Designing a minibinder against a Microbacteriaceae nucleotidyl transferase domain protein

The site posed a problem of mixed chemistry: a binder had to cover the nonpolar side chains of an exposed helix while accommodating the charged and polar groups beside them. The target was a polymerase nucleotidyl transferase domain-containing protein from Microbacteriaceae. All structures and binding outcomes described here were computed, and none was measured.

Target sequence: MSEVIPVGEARAALTTTLRGFRSEPEDAEPVVIGSHRRPEAVLLPYAQYRALVDGRDDETADGSVQHLLPELRRLGGVIASLGRANHVADIRVFGSIARGDDHEASDVDLLVTPDRDASLFDLAQFEIDLEQLLGRPVDVVSARGLDPARDAAILAEATTL

Starting minibinder, 90 residues: SHSRVMREAAEELLETMLGFSEEEIIETAKEAFGDEPKTYSDLLALLVGKSILKKNGSLTEKEKDFYVSIIEDNFDAFYDFFYLLRALLQ

Here is the predicted structure of the unmutated complex.
Amino acid sequence: MSEVIPVGEARAALTTTLRGFRSEPEDAEPVVIGSHRRPEAVLLPYAQYRALVDGRDDETADGSVQHLLPELRRLGGVIASLGRANHVADIRVFGSIARGDDHEASDVDLLVTPDRDASLFDLAQFEIDLEQLLGRPVDVVSARGLDPARDAAILAEATTL
Amino acid sequence: SHSRVMREAAEELLETMLGFSEEEIIETAKEAFGDEPKTYSDLLALLVGKSILKKNGSLTEKEKDFYVSIIEDNFDAFYDFFYLLRALLQ
Repeated sequence: MSEVIPVGEARAALTTTLRGFRSEPEDAEPVVIGSHRRPEAVLLPYAQYRALVDGRDDETADGSVQHLLPELRRLGGVIASLGRANHVADIRVFGSIARGDDHEASDVDLLVTPDRDASLFDLAQFEIDLEQLLGRPVDVVSARGLDPARDAAILAEATTL
Repeated sequence: SHSRVMREAAEELLETMLGFSEEEIIETAKEAFGDEPKTYSDLLALLVGKSILKKNGSLTEKEKDFYVSIIEDNFDAFYDFFYLLRALLQ
């Protein structure tokens, strides 16, 4: 379940997947489907789909400056699934989006905890997957590389999705 | 324009590709996209591999920066190529 799932595997598990979606429509984990580790489709509970559509429609109708954090949180399940597919966990946002002072041109700054076996390639692929999902540049920082004294501001402002 | 993580990953891919023979690069290309590249990025992966092998592992810093930049811009194709190269390593 923590990988990009091939079509045949997703088809074989479809009934079980939908049963899980029915049982926990707000918390069930989306399923990322594709080939060669590339995301091509997402199965998600209908309630999560409605939340995404309703959230975007409300923001567009409002006409005010749009901050990204609420949308990132609505996408939290998809982002977590992409993280697991790339061997990263504990995904937090920091920087302007975490502070609520982001603009339409702001990058998305994420702090992640790589698994023991994760490679630089996993982190780079996670950035690409998220850039494709969000349509904005993404900058992933590994928690393993932080210095608590030098990077205290990042650690203090980082917030979970 | 690319993140530090992306640049470091591209540098590692370049170093990994320098460790293969021309035969391994060609065999990987056949596995990755058959008889011919299907996309511009696939063609770049093959051409970069052949190019750096002709340098016999001796790249200037300017050449290294150039190839790293190409890998960064086409990372998905190069990572797919590299994934198959790793299968050849056991």

Binder helices 1 and 5 lay against the target helix running through L120, F121, A124 and I128. Below, target residues are always labelled as such, and all others belong to the binder. Each mutant was made from and compared with the working design, the best sequence so far.

The first mutant combined D76W and R86M in helix 5. D76 had hydrogen-bonded to target Q125, made a backbone hydrogen bond with target R38 and touched target I128, while R86 had no steady partner. The pair was predicted to impair binding, and no reliable bound arrangement emerged. A bulky indole may have suited this partly polar spot poorly, though R86M could also have contributed.

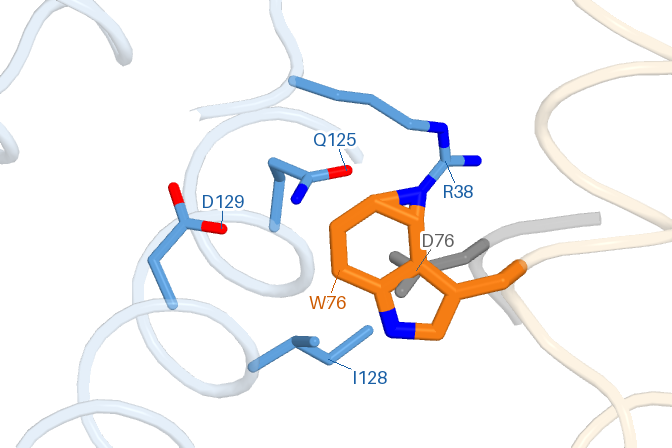
D76W near target R38, Q125 and I128, with the old side chain gray, the new one orange and target residues blue. These views use one predicted model apiece and draw its polar contacts as dashes; a bond that most other predictions lack is treated as absent in the text.

F75I and Y79W altered two aromatic residues of helix 5. Both had rested on target F121, and F75 also reached target A124 and I128. This mutant scored below the working design and could not be placed with confidence. Isoleucine's branching near the backbone or tryptophan's larger ring might have disturbed the fit.

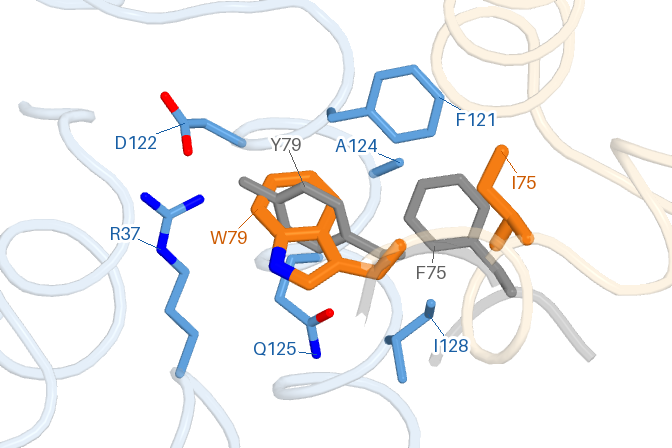
F75I and Y79W beside target F121, D122, A124 and I128.

Next, L13W enlarged a helix 1 leucine that touched target F121, and R86M again replaced the unpartnered arginine. A weaker binder was expected. Its contacts were uncertain, and although crowding at position 13 was plausible, neither mutation was tested alone.

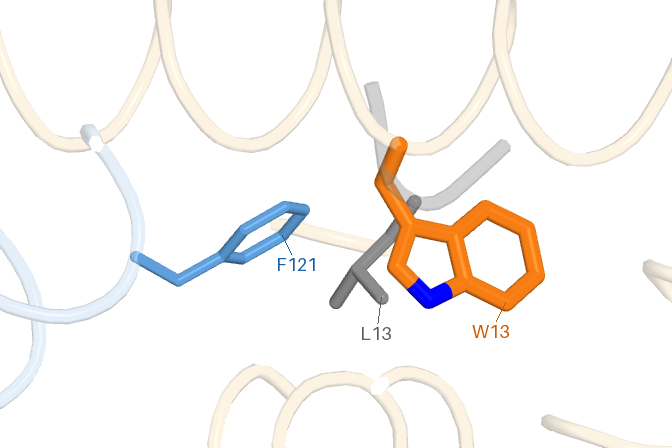
L13W next to target F121.

In helix 1, V5A shortened a valine lying against target L123 and A124, while E12Q neutralized a glutamate touching target F121. Together they were predicted to impair binding, leaving the docking unresolved. Alanine would probably have covered less of the nonpolar surface than valine.

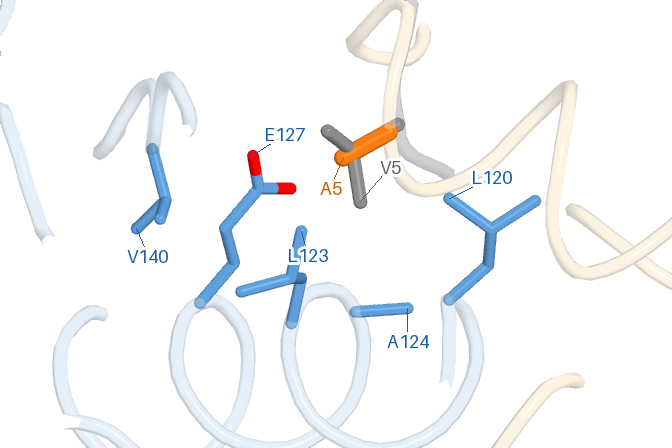
V5A facing target L123, A124 and E127.

E8I and D76I exchanged two acids for isoleucine. E8 in helix 1 had leaned on target L120, and D76 had met target R38, Q125 and I128. The result scored below the working design, with no dependable pose. Isoleucine offered more nonpolar surface, but its shape may have fitted these positions badly.

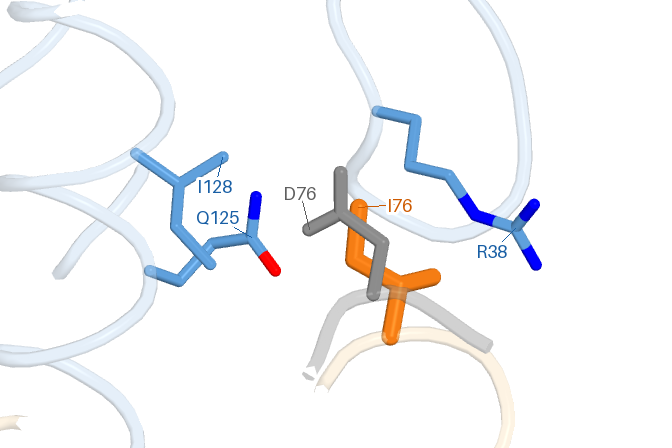
D76I among target R38, Q125 and I128.

A9N and L13R put polar groups into helix 1, where A9 had sat against target L120 and F121, and L13 against the same phenylalanine. The mutant was expected to be a weaker binder, and its placement was unclear. Burying an amide or a charge against hydrocarbon costs hydration, which offered a likely explanation.

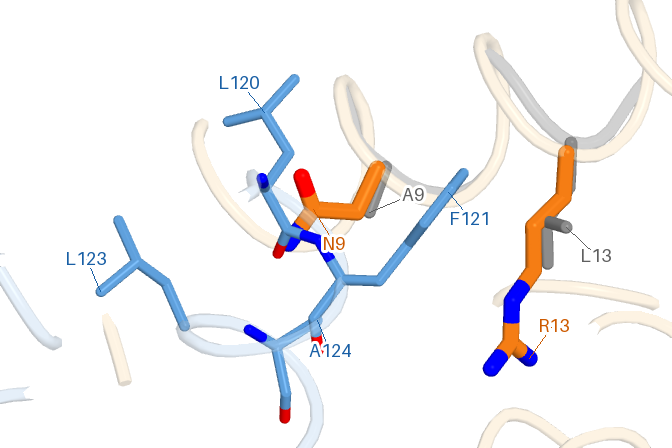
A9N and L13R laid onto the earlier design's pose, near target L120 and F121.

E12F and Y79H changed two neighbors of target F121, one on each contacting helix. Binding was predicted to suffer, and no trustworthy contacts could be assigned. Histidine may have covered the target ring less well than tyrosine, or the added phenylalanine may have lacked room.

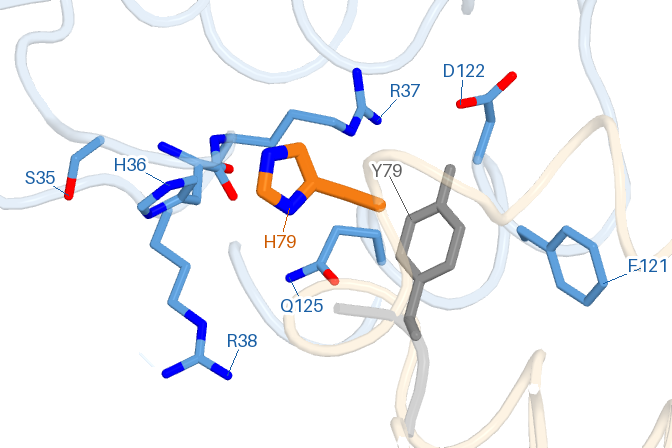
Y79H overlaid on the earlier design's pose, with target R37, F121, D122 and Q125.

S3F replaced a loop serine that hydrogen-bonded to target E127, and A77Q lengthened a helix 5 residue that only grazed target R38. This pair scored below the working design and yielded no convincing complex. Phenylalanine's lack of a side-chain hydrogen bond donor was one possible cause.

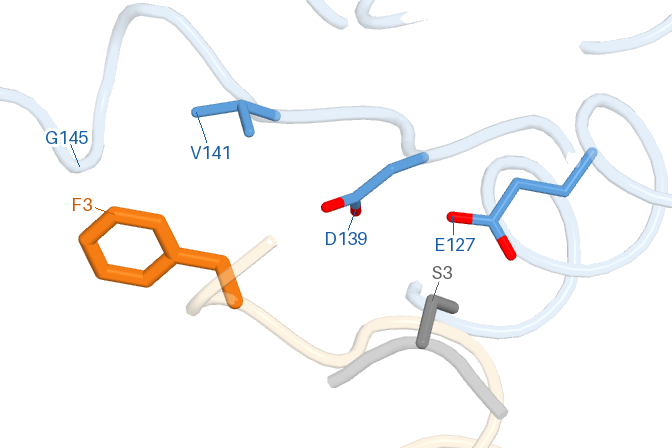
S3F laid onto the earlier design's pose, near target E127, D139 and V141.

S3L changed the same partner of target E127, this time alongside L13Y at the contact with target F121. The mutations were predicted to impair binding. The geometry remained uncertain, but either the missing serine hydroxyl or extra bulk at position 13 could have been responsible.

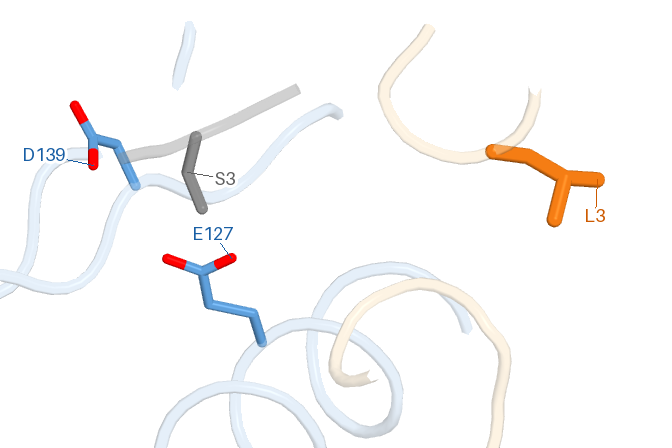
S3L superimposed on the earlier design's pose, beside target E127 and D139.

S3N offered target E127 an amide in place of the hydroxyl, while F82M replaced a helix 5 ring that lay on target F121. The expectation was a weaker binder, with no settled pose. Asparagine can donate hydrogen bonds, so its different reach or the loss of aromatic packing at position 82 may have mattered.

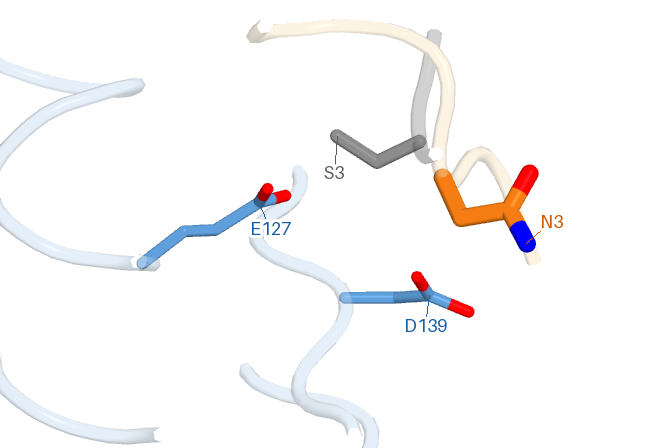
S3N near target E127 and D139.

S3Y and E8I revisited the serine bonded to target E127 and the glutamate resting on target L120. The mutant scored below the working design and was not reliably docked. Every replacement of S3 had been larger and had fared poorly, suggesting a preference for a small donor, although each came with a second mutation.

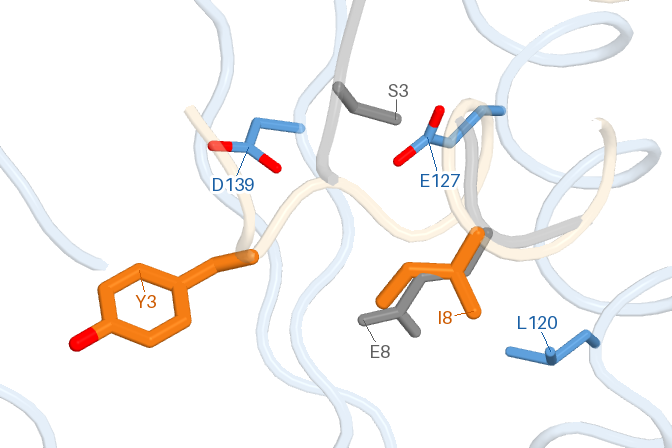
S3Y and E8I laid onto the earlier design's pose, with target L120, E127 and D139.

M6V shortened a helix 1 methionine touching target A124 and I128, and D80Q neutralized the helix 5 aspartate that formed a salt bridge with target R38. These changes were predicted to impair binding, and the new contacts could not be established. Valine's shorter reach and the lost charge were both plausible causes.

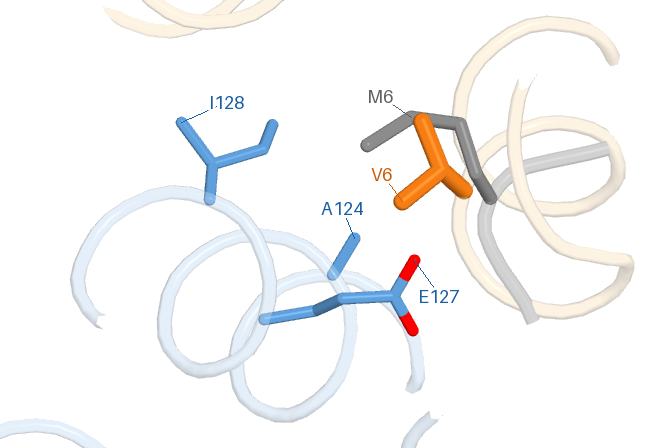
M6V opposite target A124, E127 and I128.

F75L and A77S came next in helix 5, where F75 had spanned target F121, A124 and I128, and A77 had brushed target R38. The mutant scored about level with the working design, which was retained. L75 touched only target F121, and S77 still brushed the arginine. Elsewhere, E12 left target F121, D76 left target I128, and D80 lost its salt bridge. New hydrogen bonds, from Y79 to target D122 and from R86 to the backbone of target D117, may have offset these losses.

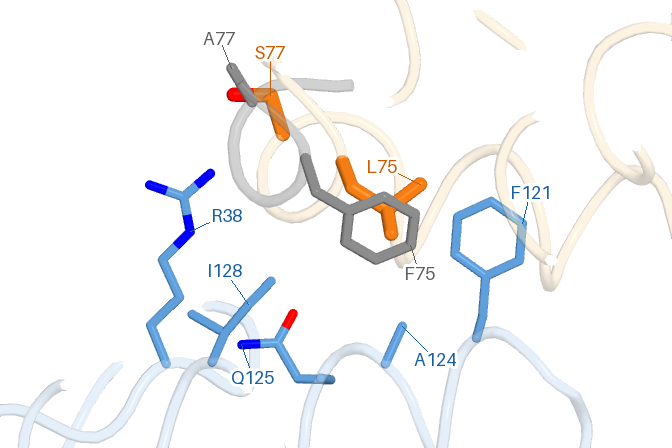
F75L and A77S with target R38, F121, A124 and I128.

A9M and Y79W enlarged two residues that touched target F121, with A9 also meeting target L120. This was expected to be a weaker binder, and no clear binding mode was found. Both positions had now been changed repeatedly without benefit, consistent with a close fit around the target ring.

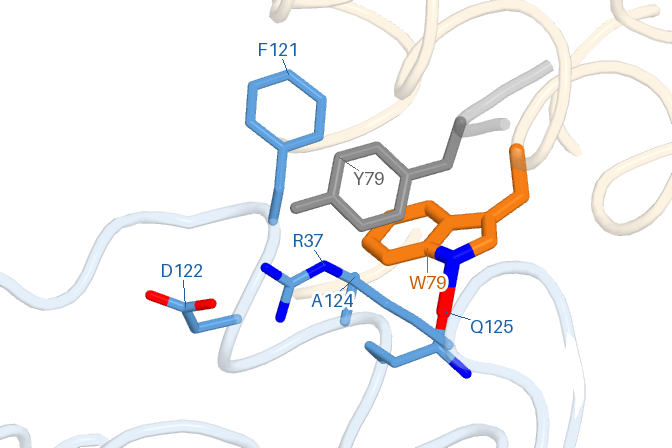
Y79W near target R37, F121 and D122.

E8R reversed a charge beside target L120, and A9S added a hydroxyl to the alanine against target L120 and F121. The pair scored below the working design, its position on the target in doubt. Even a small polar group may have been unwelcome at position 9, although the charge reversal could equally have been at fault.

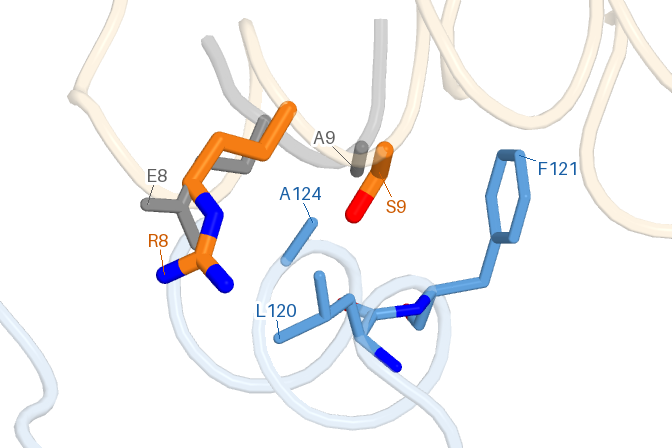
E8R and A9S beside target L120, F121 and A124.

L84K and L88K, made on the still unchanged starting sequence, replaced two helix 5 leucines that had no steady contact with the target. They were predicted to improve binding greatly, and this mutant became the working design. Neither lysine made a steady target contact, yet the interface shifted. E12 moved from target F121 to target L120, and F75 gained target Q125. D76 exchanged its hydrogen bonds with target R38 and Q125 for a backbone hydrogen bond with target R37. These contacts did not readily explain so large a gain. Perhaps replacing spare hydrophobic surface with charge favored one arrangement of the helix.

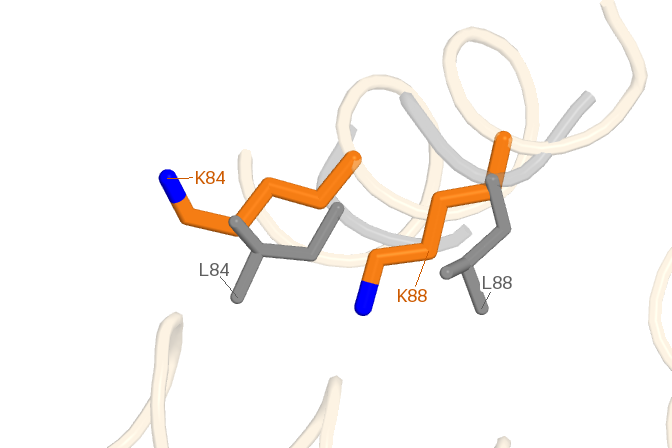
L84K and L88K, with the earlier binder laid onto the mutant's pose and no target residue close enough to draw.

With both lysines in place, L18S in helix 1 and K64F in helix 4 changed two more residues lacking a steady target partner. The mutant scored above the working design, and both mutations were kept. Neither new side chain engaged the target steadily, but Y79 and Y83 gained packing against target M1, while D80 lost a hydrogen bond to target H36. The effect was presumably indirect, perhaps through the packing of the binder's own helices, and could not be assigned to either mutation.

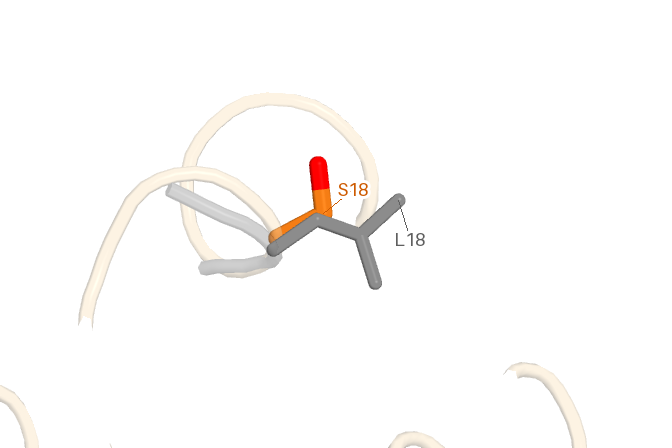
L18S, with no target residue near enough to be shown.

The best design overall carried L18S, K64F, L84K and L88K. It was expected to be a far stronger binder than the start, and its interface was modelled with confidence.

Final sequence: SHSRVMREAAEELLETMSGFSEEEIIETAKEAFGDEPKTYSDLLALLVGKSILKKNGSLTEKEFDFYVSIIEDNFDAFYDFFYKLRAKLQ

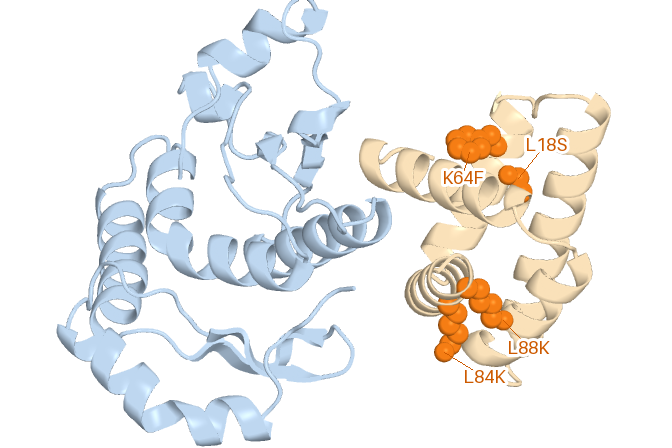
The final complex, with the target pale blue, the binder pale orange and side chains that differ from the start as orange spheres.

Taken together, the predictions favored a close-fitting nonpolar cradle for target F121, built from a small A9, aliphatic L13 and I71, and aromatic F75, Y79 and F82. Leucine was tolerated at position 75 alongside A77S. V5 covered target L123 and A124, while the long side chains of E8 and E12 lay on target L120, and R4 on target V141. The rim called for matched polar groups. In the final model, S3 hydrogen-bonded to target E127, D76 and D80 formed salt bridges with target R37, Y79 and Y83 hydrogen-bonded to target D122, and R86 reached the backbone of target D117.

The predictions disfavored mutants that added bulk or polarity to the cradle, enlarged S3 or removed the rim acids, although paired mutations left individual blame uncertain. They favored keeping the contacting side chains and adjusting positions outside the interface, most notably by placing lysines at 84 and 88 together.